# Antibody swaps at the helical face of a Streptomyces DUF3263 protein

The binder, an antibody Fv, covers a mostly helical surface of a DUF3263 domain-containing protein from Streptomyces. One stretch of this surface mixes hydrophobic side chains with polar amides, while another, near the C-terminus, is rich in arginine.

Target sequence: MDALEPREQAILALERQGWEGPGAKERAIRERLGIAPVRYYQLLNALLDDPRALAHDPVTINRLRRVREARREER

Starting Fv: VH: EVKLQESGAELVKPGASVKLSCKASGYYITEYVMDWVKQRPGQGLEWIGNIFTLFNFLNYNEKFKNKATLTVDTSSSTAYMQLSSLTSDDSAVYYCARPPGMTRNSNLDLLAFWGQGTSVTVSS VL: DIVMTQSQKFMSTSVGDRVSITCKASQNAGGSVSWYQQKPGKSPKPLIYWASNRHTGVPDRFTGSRSGTDFTLTISNVQSEDLADYFCEQRNSVPFTFGAGTKLELK

Folding the sequences together gives this model.
Amino acid sequence: MDALEPREQAILALERQGWEGPGAKERAIRERLGIAPVRYYQLLNALLDDPRALAHDPVTINRLRRVREARREER
Amino acid sequence: EVKLQESGAELVKPGASVKLSCKASGYYITEYVMDWVKQRPGQGLEWIGNIFTLFNFLNYNEKFKNKATLTVDTSSSTAYMQLSSLTSDDSAVYYCARPPGMTRNSNLDLLAFWGQGTSVTVSS
Amino acid sequence: DIVMTQSQKFMSTSVGDRVSITCKASQNAGGSVSWYQQKPGKSPKPLIYWASNRHTGVPDRFTGSRSGTDFTLTISNVQSEDLADYFCEQRNSVPFTFGAGTKLELK
Repeated sequence: MDALEPREQAILALERQGWEGPGAKERAIRERLGIAPVRYYQLLNALLDDPRALAHDPVTINRLRRVREARREER
Repeated sequence: EVKLQESGAELVKPGASVKLSCKASGYYITEYVMDWVKQRPGQGLEWIGNIFTLFNFLNYNEKFKNKATLTVDTSSSTAYMQLSSLTSDDSAVYYCARPPGMTRNSNLDLLAFWGQGTSVTVSS
Repeated sequence: DIVMTQSQKFMSTSVGDRVSITCKASQNAGGSVSWYQQKPGKSPKPLIYWASNRHTGVPDRFTGSRSGTDFTLTISNVQSEDLADYFCEQRNSVPFTFGAGTKLELK
């Protein structure tokens, strides 16, 4: 199992931080990762099903998986 | 199979509002970005905005942020776009569209799935 | 905003020919440029993503390329079903923007 790329680790680190609002988080995404916020969220979504991401940061991944499951149950 | 089914053609009066729908099937609508695109007759395409419900992400083209409102109703698997204060410039075909799912190292610079389009005509 | 310029609104061709449709970005769009085909009354169909990668099911005669901010869609051995409008799109920077389109016509 390959290790996570530094960008992927940085995405999970950004998810661990508390943010005062979506504006602050989106600025941090642009400044620290150099990518558009929508691209960040698409990459984050792919990480939710990645065993390497789960192994790297199980607390963050399991939290976000619970959010995803809650959204699925709204159907 | 991924399918995006848009609502039917609209004939509306200036100053009114209209709410267009895009029913998604074959996937969980909350787990993929949904883009909305405008095409005026004989003109190119304009990006209106996108929504990624799983992460509460919503972004508008500045030109449309006081015109369009994007929402998703998870229970019906339907995305909506409301257009307000209609003028003749709003007469167009409107599409919902979705990029492919992202995998590690995949690129996201493509709208892979498109609805059939909704024609809106604003009569003066 | 990044302006995507397709300088040719119309291009005439014959079946079997090779045609190149150009799209110039007003500033660096990286490789985040895609191409779409649209026929009358139909929604756009994806052709090329990330400047040069064919979308699933797209015939080999469609190729994309990039030189700096200049992007090119080349159709070799043009077929009658290739007569359509072609649009480029950049998704490097919000707002995402499209070229005005190039209509490929039969001579």

Every structure and outcome here is computed, and none rests on a binding measurement. Residues are numbered sequentially along each chain, without an antibody numbering scheme. Each trial is compared with the parent, the best design up to that point.

## Trial 1: heavy-chain Tyr28Gln and Ser106Tyr

With Tyr28Gln and Ser106Tyr, computed binding goes down sharply. In CDR-H1, Tyr28 lies against target Arg72 and Arg75, whereas glutamine keeps only Arg72. In CDR-H3, Ser106 grazes target Arg39, and tyrosine finds no stable partner. Losing an aromatic face beside the arginines is a plausible cost, though neither swap is tested alone.

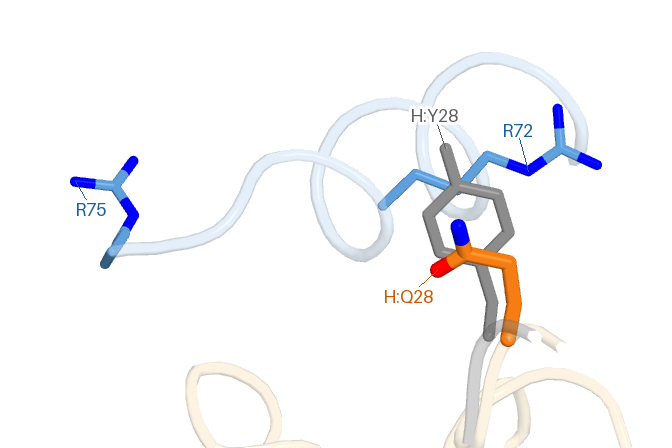
Heavy-chain Tyr28Gln beside target Arg72 and Arg75, with the old side chain gray, the new one orange and target residues blue. Only one of the repeated predictions is pictured each time, with dashes for its possible hydrogen bonds; the description keeps to bonds found in a majority of the models.

## Trial 2: heavy-chain Phe57Trp and Arg104His

The calculation strongly disfavors Phe57Trp with Arg104His. In CDR-H2, tryptophan keeps the phenylalanine's contacts with target Pro37, Val38 and Tyr41 and adds a hydrogen bond to Glu26. In CDR-H3, histidine gives up the arginine's salt bridge to target Glu8. The bulkier ring or the loss of positive charge could be responsible.

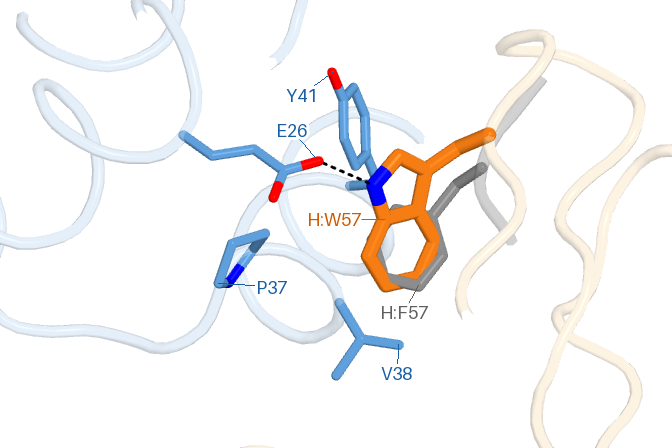
Heavy-chain Phe57Trp with target Glu26, Pro37, Val38 and Tyr41.

## Trial 3: heavy-chain Phe55Tyr and Arg104Gly

The design carrying Phe55Tyr and Arg104Gly is predicted to bind much worse. Tyrosine stays against target Tyr41, Leu44 and Asn45, now hydrogen bonding to Asn45, while glycine loses steady contact with the target. A hydroxyl may be costly to bury here, and glycine removes a charge and may loosen CDR-H3.

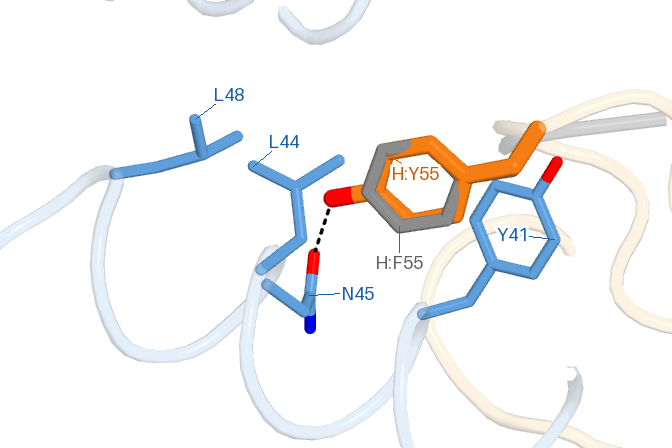
Heavy-chain Phe55Tyr with target Tyr41, Leu44, Asn45 and Leu48.

## Trial 4: heavy-chain Leu54Asp and Phe57Leu

The modelled interface deteriorates greatly with Leu54Asp and Phe57Leu. Aspartate trades leucine's packing against target Val67 and Arg68 for a salt bridge to Arg71, and Leu57 falls short of target Pro37. The pose shifts, with heavy-chain Phe52 losing target Asn45 and heavy-chain Phe55 losing target Leu44. The new charge pair apparently cannot replace CDR-H2's hydrophobic fit.

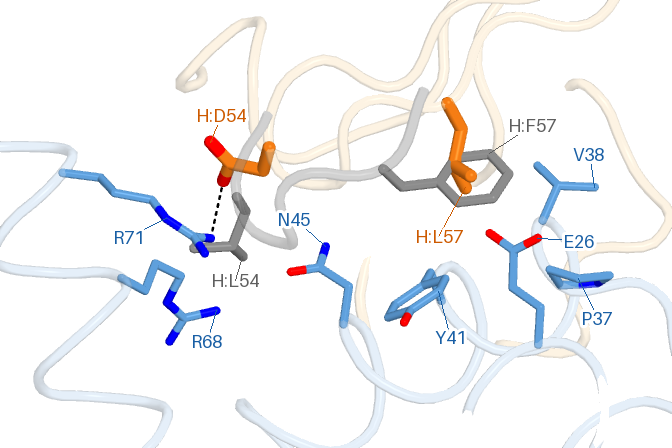
Heavy-chain Leu54Asp and Phe57Leu with target Pro37, Val38, Tyr41, Arg68 and Arg71.

## Trial 5: heavy-chain Thr53Tyr and Pro99Ala

Thr53Tyr with Pro99Ala is predicted to bind worse. Tyrosine retains the backbone hydrogen bond to target Arg71, rests against that residue and hydrogen bonds to Glu74. Alanine, like proline, only brushes target Gln42. These contacts do not explain the decline.

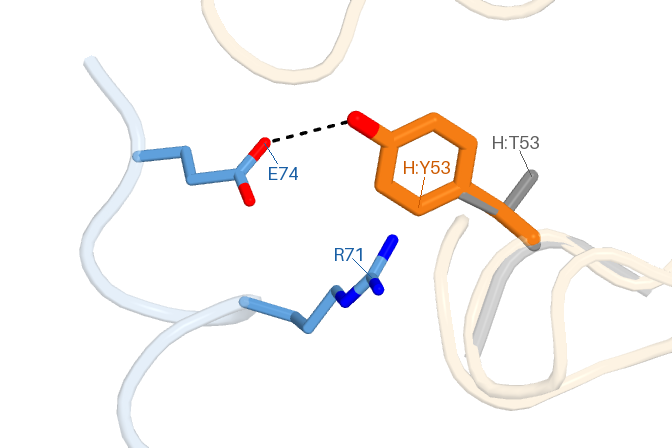
Heavy-chain Thr53Tyr with target Arg71 and Glu74.

## Trial 6: heavy-chain Asn50Thr and Arg104Lys

Computed binding goes up with Asn50Thr and Arg104Lys, and both are carried forward in the new parent. Position 50 makes only marginal contact with target Val38 before and after. Lysine loses the salt bridge to target Glu8 and remains near the like-charged Arg52. That bridge is therefore dispensable in this design, but the contacts offer no clear reason for the gain.

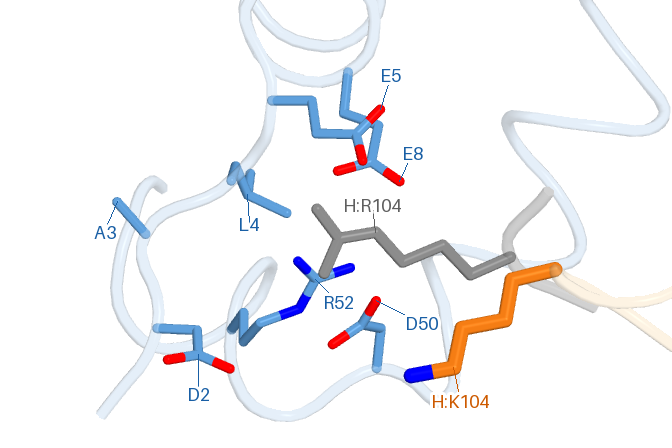
Heavy-chain Arg104Lys with target Glu5, Glu8, Asp50 and Arg52.

## Trial 7: heavy-chain Val33Ile and Asn105His

With Val33Ile and Asn105His the modelled interface improves, so both join the parent. Isoleucine meets target Val38 and Gln42, as valine does, and neither residue at 105 holds a steady contact. Heavy-chain Phe57 now also reaches target Glu26. The extra methyl group may fill space more snugly, although an indirect effect of histidine on CDR-H3 is also possible.

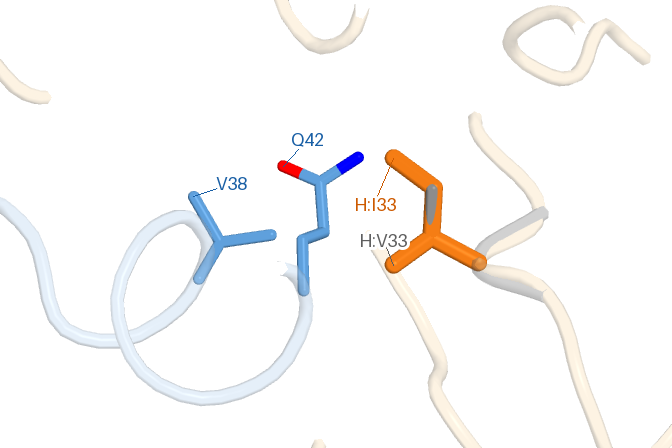
Heavy-chain Val33Ile with target Val38 and Gln42.

## Trial 8: heavy-chain Glu31Lys and Leu54Ile

Glu31Lys with Leu54Ile is far less likely to bind, by the model. Lysine keeps the backbone hydrogen bond to target Asn45 but loses glutamate's packing with Arg68 and salt bridge to Arg72. Isoleucine holds target Arg68 but misses Val67. A positive charge probably suits this arginine-rich stretch poorly, and the altered branching at 54 may add to the cost.

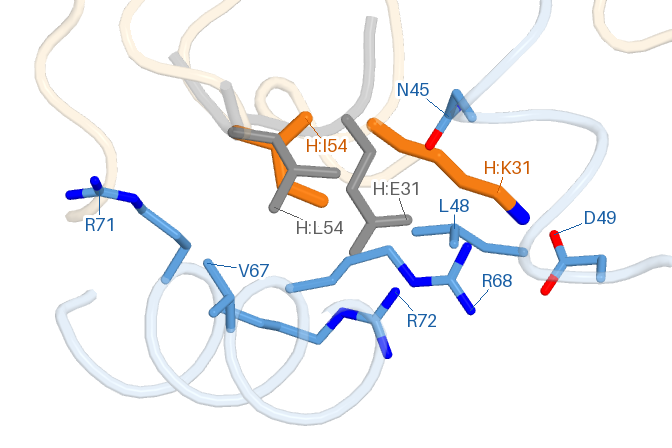
Heavy-chain Glu31Lys and Leu54Ile with target Asn45, Val67, Arg68 and Arg72.

## Trial 9: heavy-chain Glu31Asp and Phe52Tyr

Glu31Asp and Phe52Tyr send computed binding steeply down. Aspartate preserves glutamate's contacts, including the bridge to target Arg72. Tyrosine stays on target Tyr41, Gln42 and Asn45 and adds a hydrogen bond to Asn45, while heavy-chain Phe57 loses target Glu26. Such small changes hardly account for the drop, though burying the hydroxyl may carry a penalty.

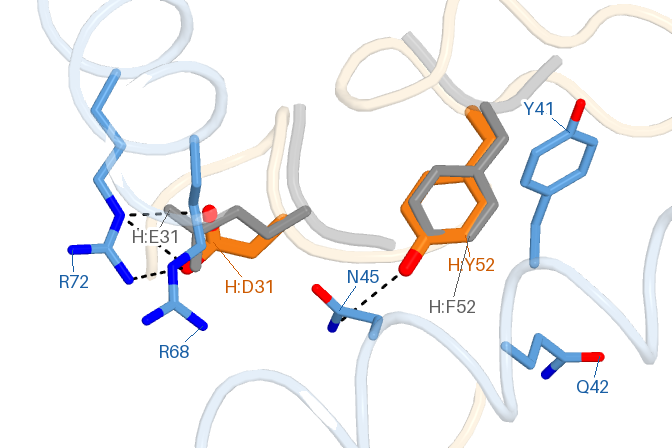
Heavy-chain Glu31Asp and Phe52Tyr with target Tyr41, Gln42, Asn45, Arg68 and Arg72.

## Trial 10: heavy-chain Phe57Ala and Asp109Ser

By the model, Phe57Ala and Asp109Ser make binding much less likely. In the parent, Phe57 covers target Glu26, Pro37, Val38 and Tyr41, and Asp109 forms a salt bridge with target Arg39. The variant cannot be placed reliably, so its contacts are unknown. Removing both ring and charge plausibly unseats this end of the interface.

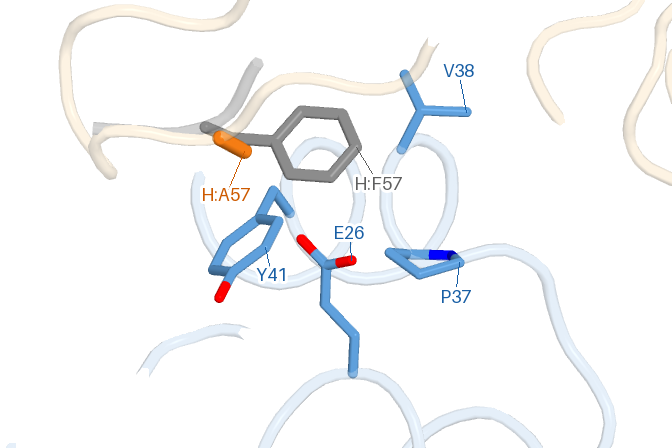
Heavy-chain Phe57Ala with target Glu26, Pro37, Val38 and Tyr41.

## Trial 11: heavy-chain Ile33Leu and Phe52Tyr

Ile33Leu with Phe52Tyr is heavily disfavored by the calculation. Leucine keeps target Gln42 but leaves Val38 for Tyr41 and Asn45. Tyr52 gains a hydrogen bond to target Asn45 and loses Gln42, while heavy-chain Glu31 and Phe55 both lose hold of Asn45. The new side chains may disrupt the arrangement around this asparagine.

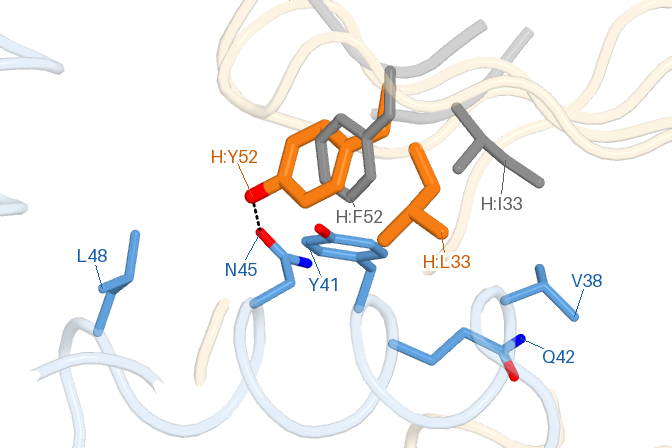
Heavy-chain Ile33Leu and Phe52Tyr with target Val38, Tyr41, Gln42 and Asn45.

## Trial 12: heavy-chain Leu54Ser and light-chain Ser32Asp

Combining Leu54Ser and Ser32Asp gives much worse predicted binding. Heavy-chain Ser54 makes a backbone hydrogen bond to target Arg71 but abandons Val67 and Arg68. Light-chain Ser32 hydrogen bonds to target Arg39, which aspartate scarcely reaches despite its complementary charge. Either loss could contribute.

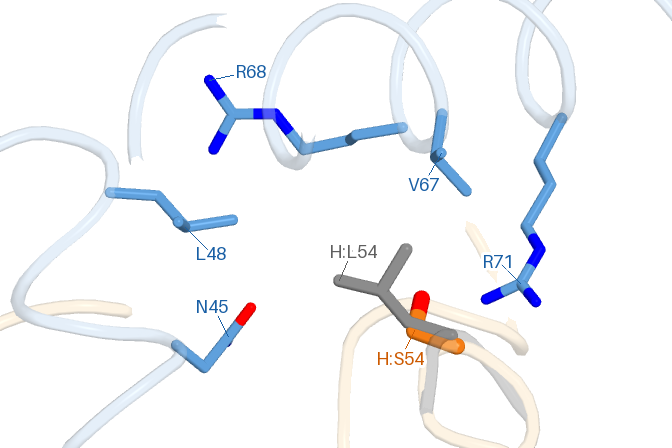
Heavy-chain Leu54Ser with target Val67, Arg68 and Arg71.

## Trial 13: heavy-chain Tyr28Asp and Phe57His

Tyr28Asp and Phe57His leave the Fv far less likely to bind, by the model. No dependable pose emerges to compare with the parent, where Tyr28 rests on target Arg72 and Arg75 and Phe57 on the patch around target Val38. More polar replacements may weaken packing at both ends of the site.

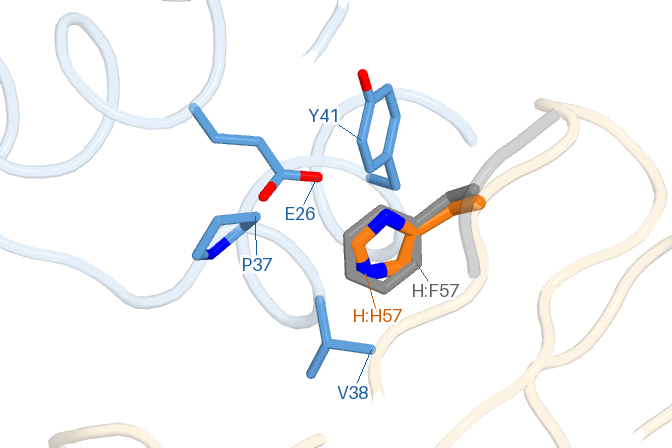
Heavy-chain Phe57His with target Glu26, Pro37, Val38 and Tyr41.

## Trial 14: heavy-chain Glu31Leu and Phe52Gln

The calculation disfavors Glu31Leu with Phe52Gln by a wide margin, and the complex is too uncertain to assign contacts. Leucine cannot reproduce the salt bridge to target Arg72, and glutamine lacks the ring that covers target Tyr41, Gln42 and Asn45. Either deficit might destabilize the pose.

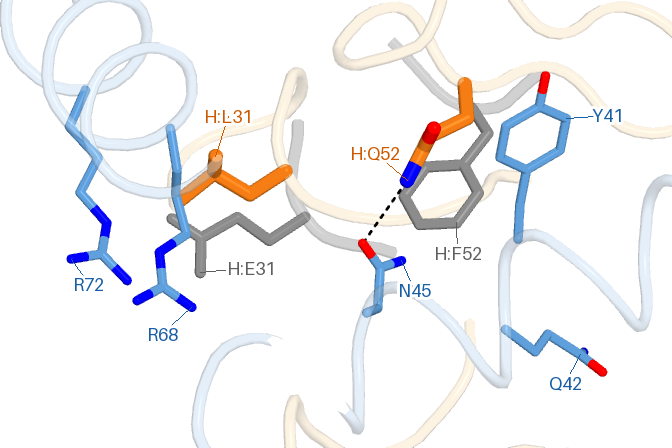
Heavy-chain Glu31Leu and Phe52Gln with target Tyr41, Gln42, Asn45, Arg68 and Arg72.

## Trial 15: heavy-chain Tyr28Leu and Thr30Arg

With Tyr28Leu and Thr30Arg, the modelled interface deteriorates severely. Leucine, like glutamine earlier, keeps target Arg72 and loses Arg75. Arginine takes over threonine's contact with target Arg71, bringing like charges together. Heavy-chain Phe52, Leu54 and Asn56 lose target Gln42, Val67 and Arg71 respectively, suggesting that the disturbance spreads into CDR-H2.

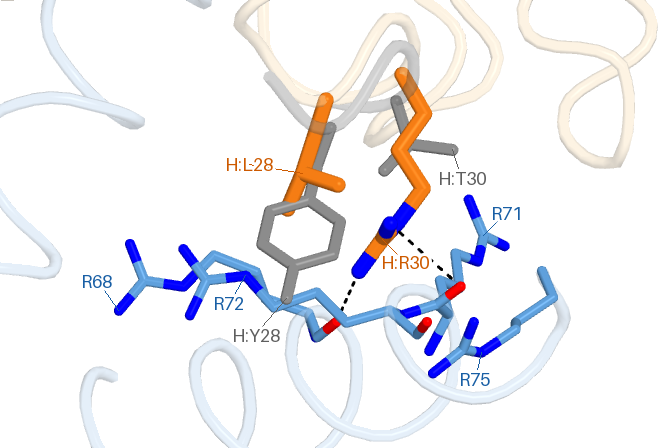
Heavy-chain Tyr28Leu and Thr30Arg with target Arg68, Arg71, Arg72 and Arg75.

## Trial 16: heavy-chain Ile33Val and Leu54Gly

Computed binding falls a long way with Ile33Val and Leu54Gly. Valine keeps target Gln42 but loses Val38, and glycine exchanges packing against target Val67 and Arg68 for a backbone hydrogen bond to Arg71. Since earlier parents accommodate Val33, the missing leucine side chain is the likelier cause, though it is not isolated.

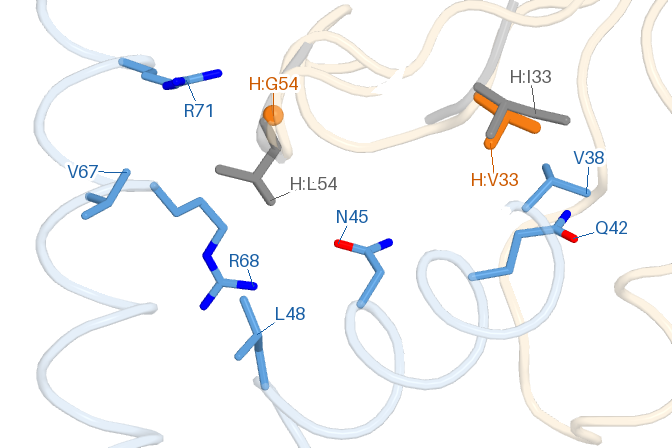
Heavy-chain Ile33Val and Leu54Gly with target Val38, Gln42, Val67, Arg68 and Arg71.

## Trial 17: heavy-chain Phe55Trp and Leu108Asn

The Phe55Trp and Leu108Asn variant is predicted to bind far worse. Tryptophan extends to target Leu48 and Leu64 but leaves Asn45. Asn108 still meets target Gln42, yet loses leucine's backbone hydrogen bond to it and the contact with Leu43. The salt bridge between heavy-chain Asp109 and target Arg39 also disappears, so a loosened CDR-H3 may outweigh the ring's added reach.

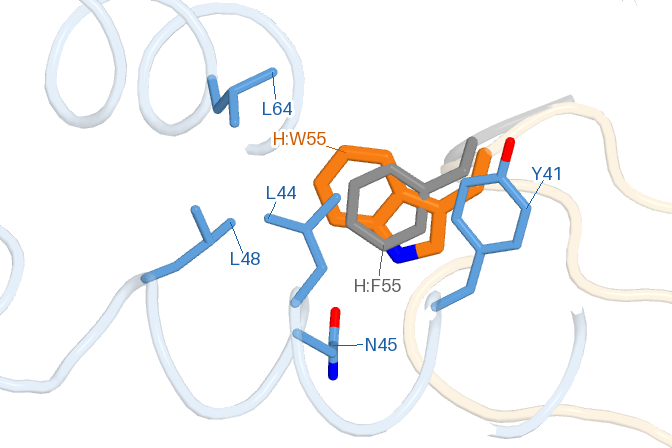
Heavy-chain Phe55Trp with target Tyr41, Leu44, Asn45, Leu48 and Leu64.

## Trial 18: heavy-chain Thr50Ile and Leu54Phe

Thr50Ile and Leu54Phe lower computed binding greatly. Isoleucine firms up the contact with target Val38, and phenylalanine adds target Arg71 to Val67 and Arg68. However, heavy-chain Thr30 and Asn56 lose target Arg71, and heavy-chain Phe52 loses target Gln42. The larger side chains seem to gain contacts at their neighbors' expense.

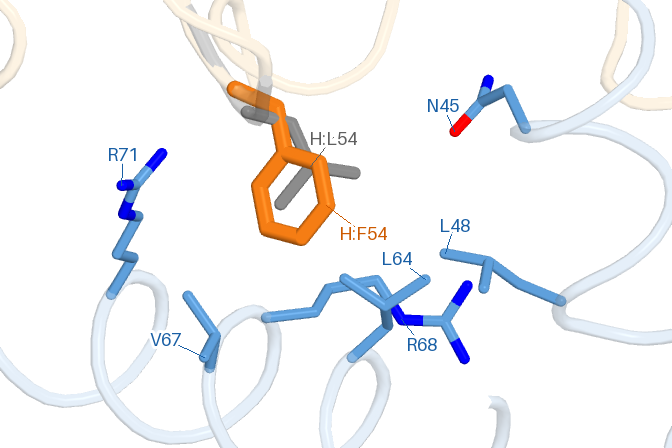
Heavy-chain Leu54Phe with target Val67, Arg68 and Arg71.

## The resulting design

The best design by the calculation comes from trial 7 and carries heavy-chain Val33Ile, Asn50Thr, Arg104Lys and Asn105His. It is predicted to bind better than the start, with a confidently modelled interface.

Final Fv: VH: EVKLQESGAELVKPGASVKLSCKASGYYITEYIMDWVKQRPGQGLEWIGTIFTLFNFLNYNEKFKNKATLTVDTSSSTAYMQLSSLTSDDSAVYYCARPPGMTKHSNLDLLAFWGQGTSVTVSS VL: DIVMTQSQKFMSTSVGDRVSITCKASQNAGGSVSWYQQKPGKSPKPLIYWASNRHTGVPDRFTGSRSGTDFTLTISNVQSEDLADYFCEQRNSVPFTFGAGTKLELK

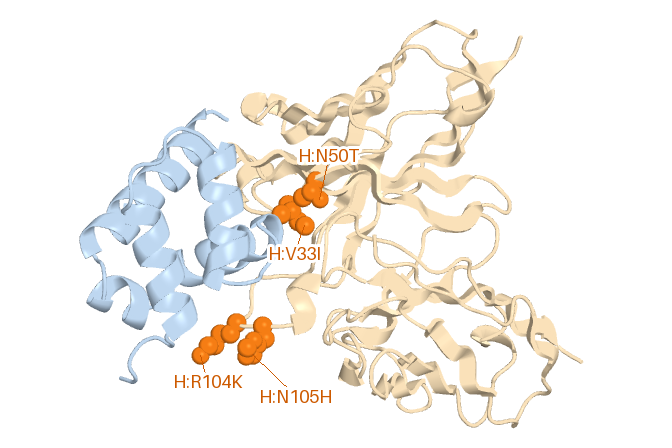
The final complex, with the target pale blue, the binder pale orange and side chains that differ from the start as orange spheres.

## What this target wants from a binder

Because the swaps come in pairs, preferences at single positions are inferences. The predictions favor a hydrophobic heavy-chain core: phenylalanines at 52, 55 and 57 and isoleucine at 33 along the target helix from Pro37 to Asn45, with leucine at 54 against target Val67 and Arg68.

Toward the target's C-terminal arginines, they favor heavy-chain Tyr28 for its ring, Glu31 for its charge, and neutral Thr30 and Asn56 beside target Arg71. The favored design also keeps heavy-chain Leu108 on target Gln42 and Leu43, with heavy-chain Asp109 and light-chain Ser32 engaging target Arg39. Heavy-chain position 104 accepts lysine without a salt bridge.

The predictions argue against adding positive charge in CDR-H1, resizing the core phenylalanines or making them more polar, and replacing heavy-chain Leu54, even with isoleucine. An extra hydrogen bond or salt bridge is a poor reason to disturb that packing.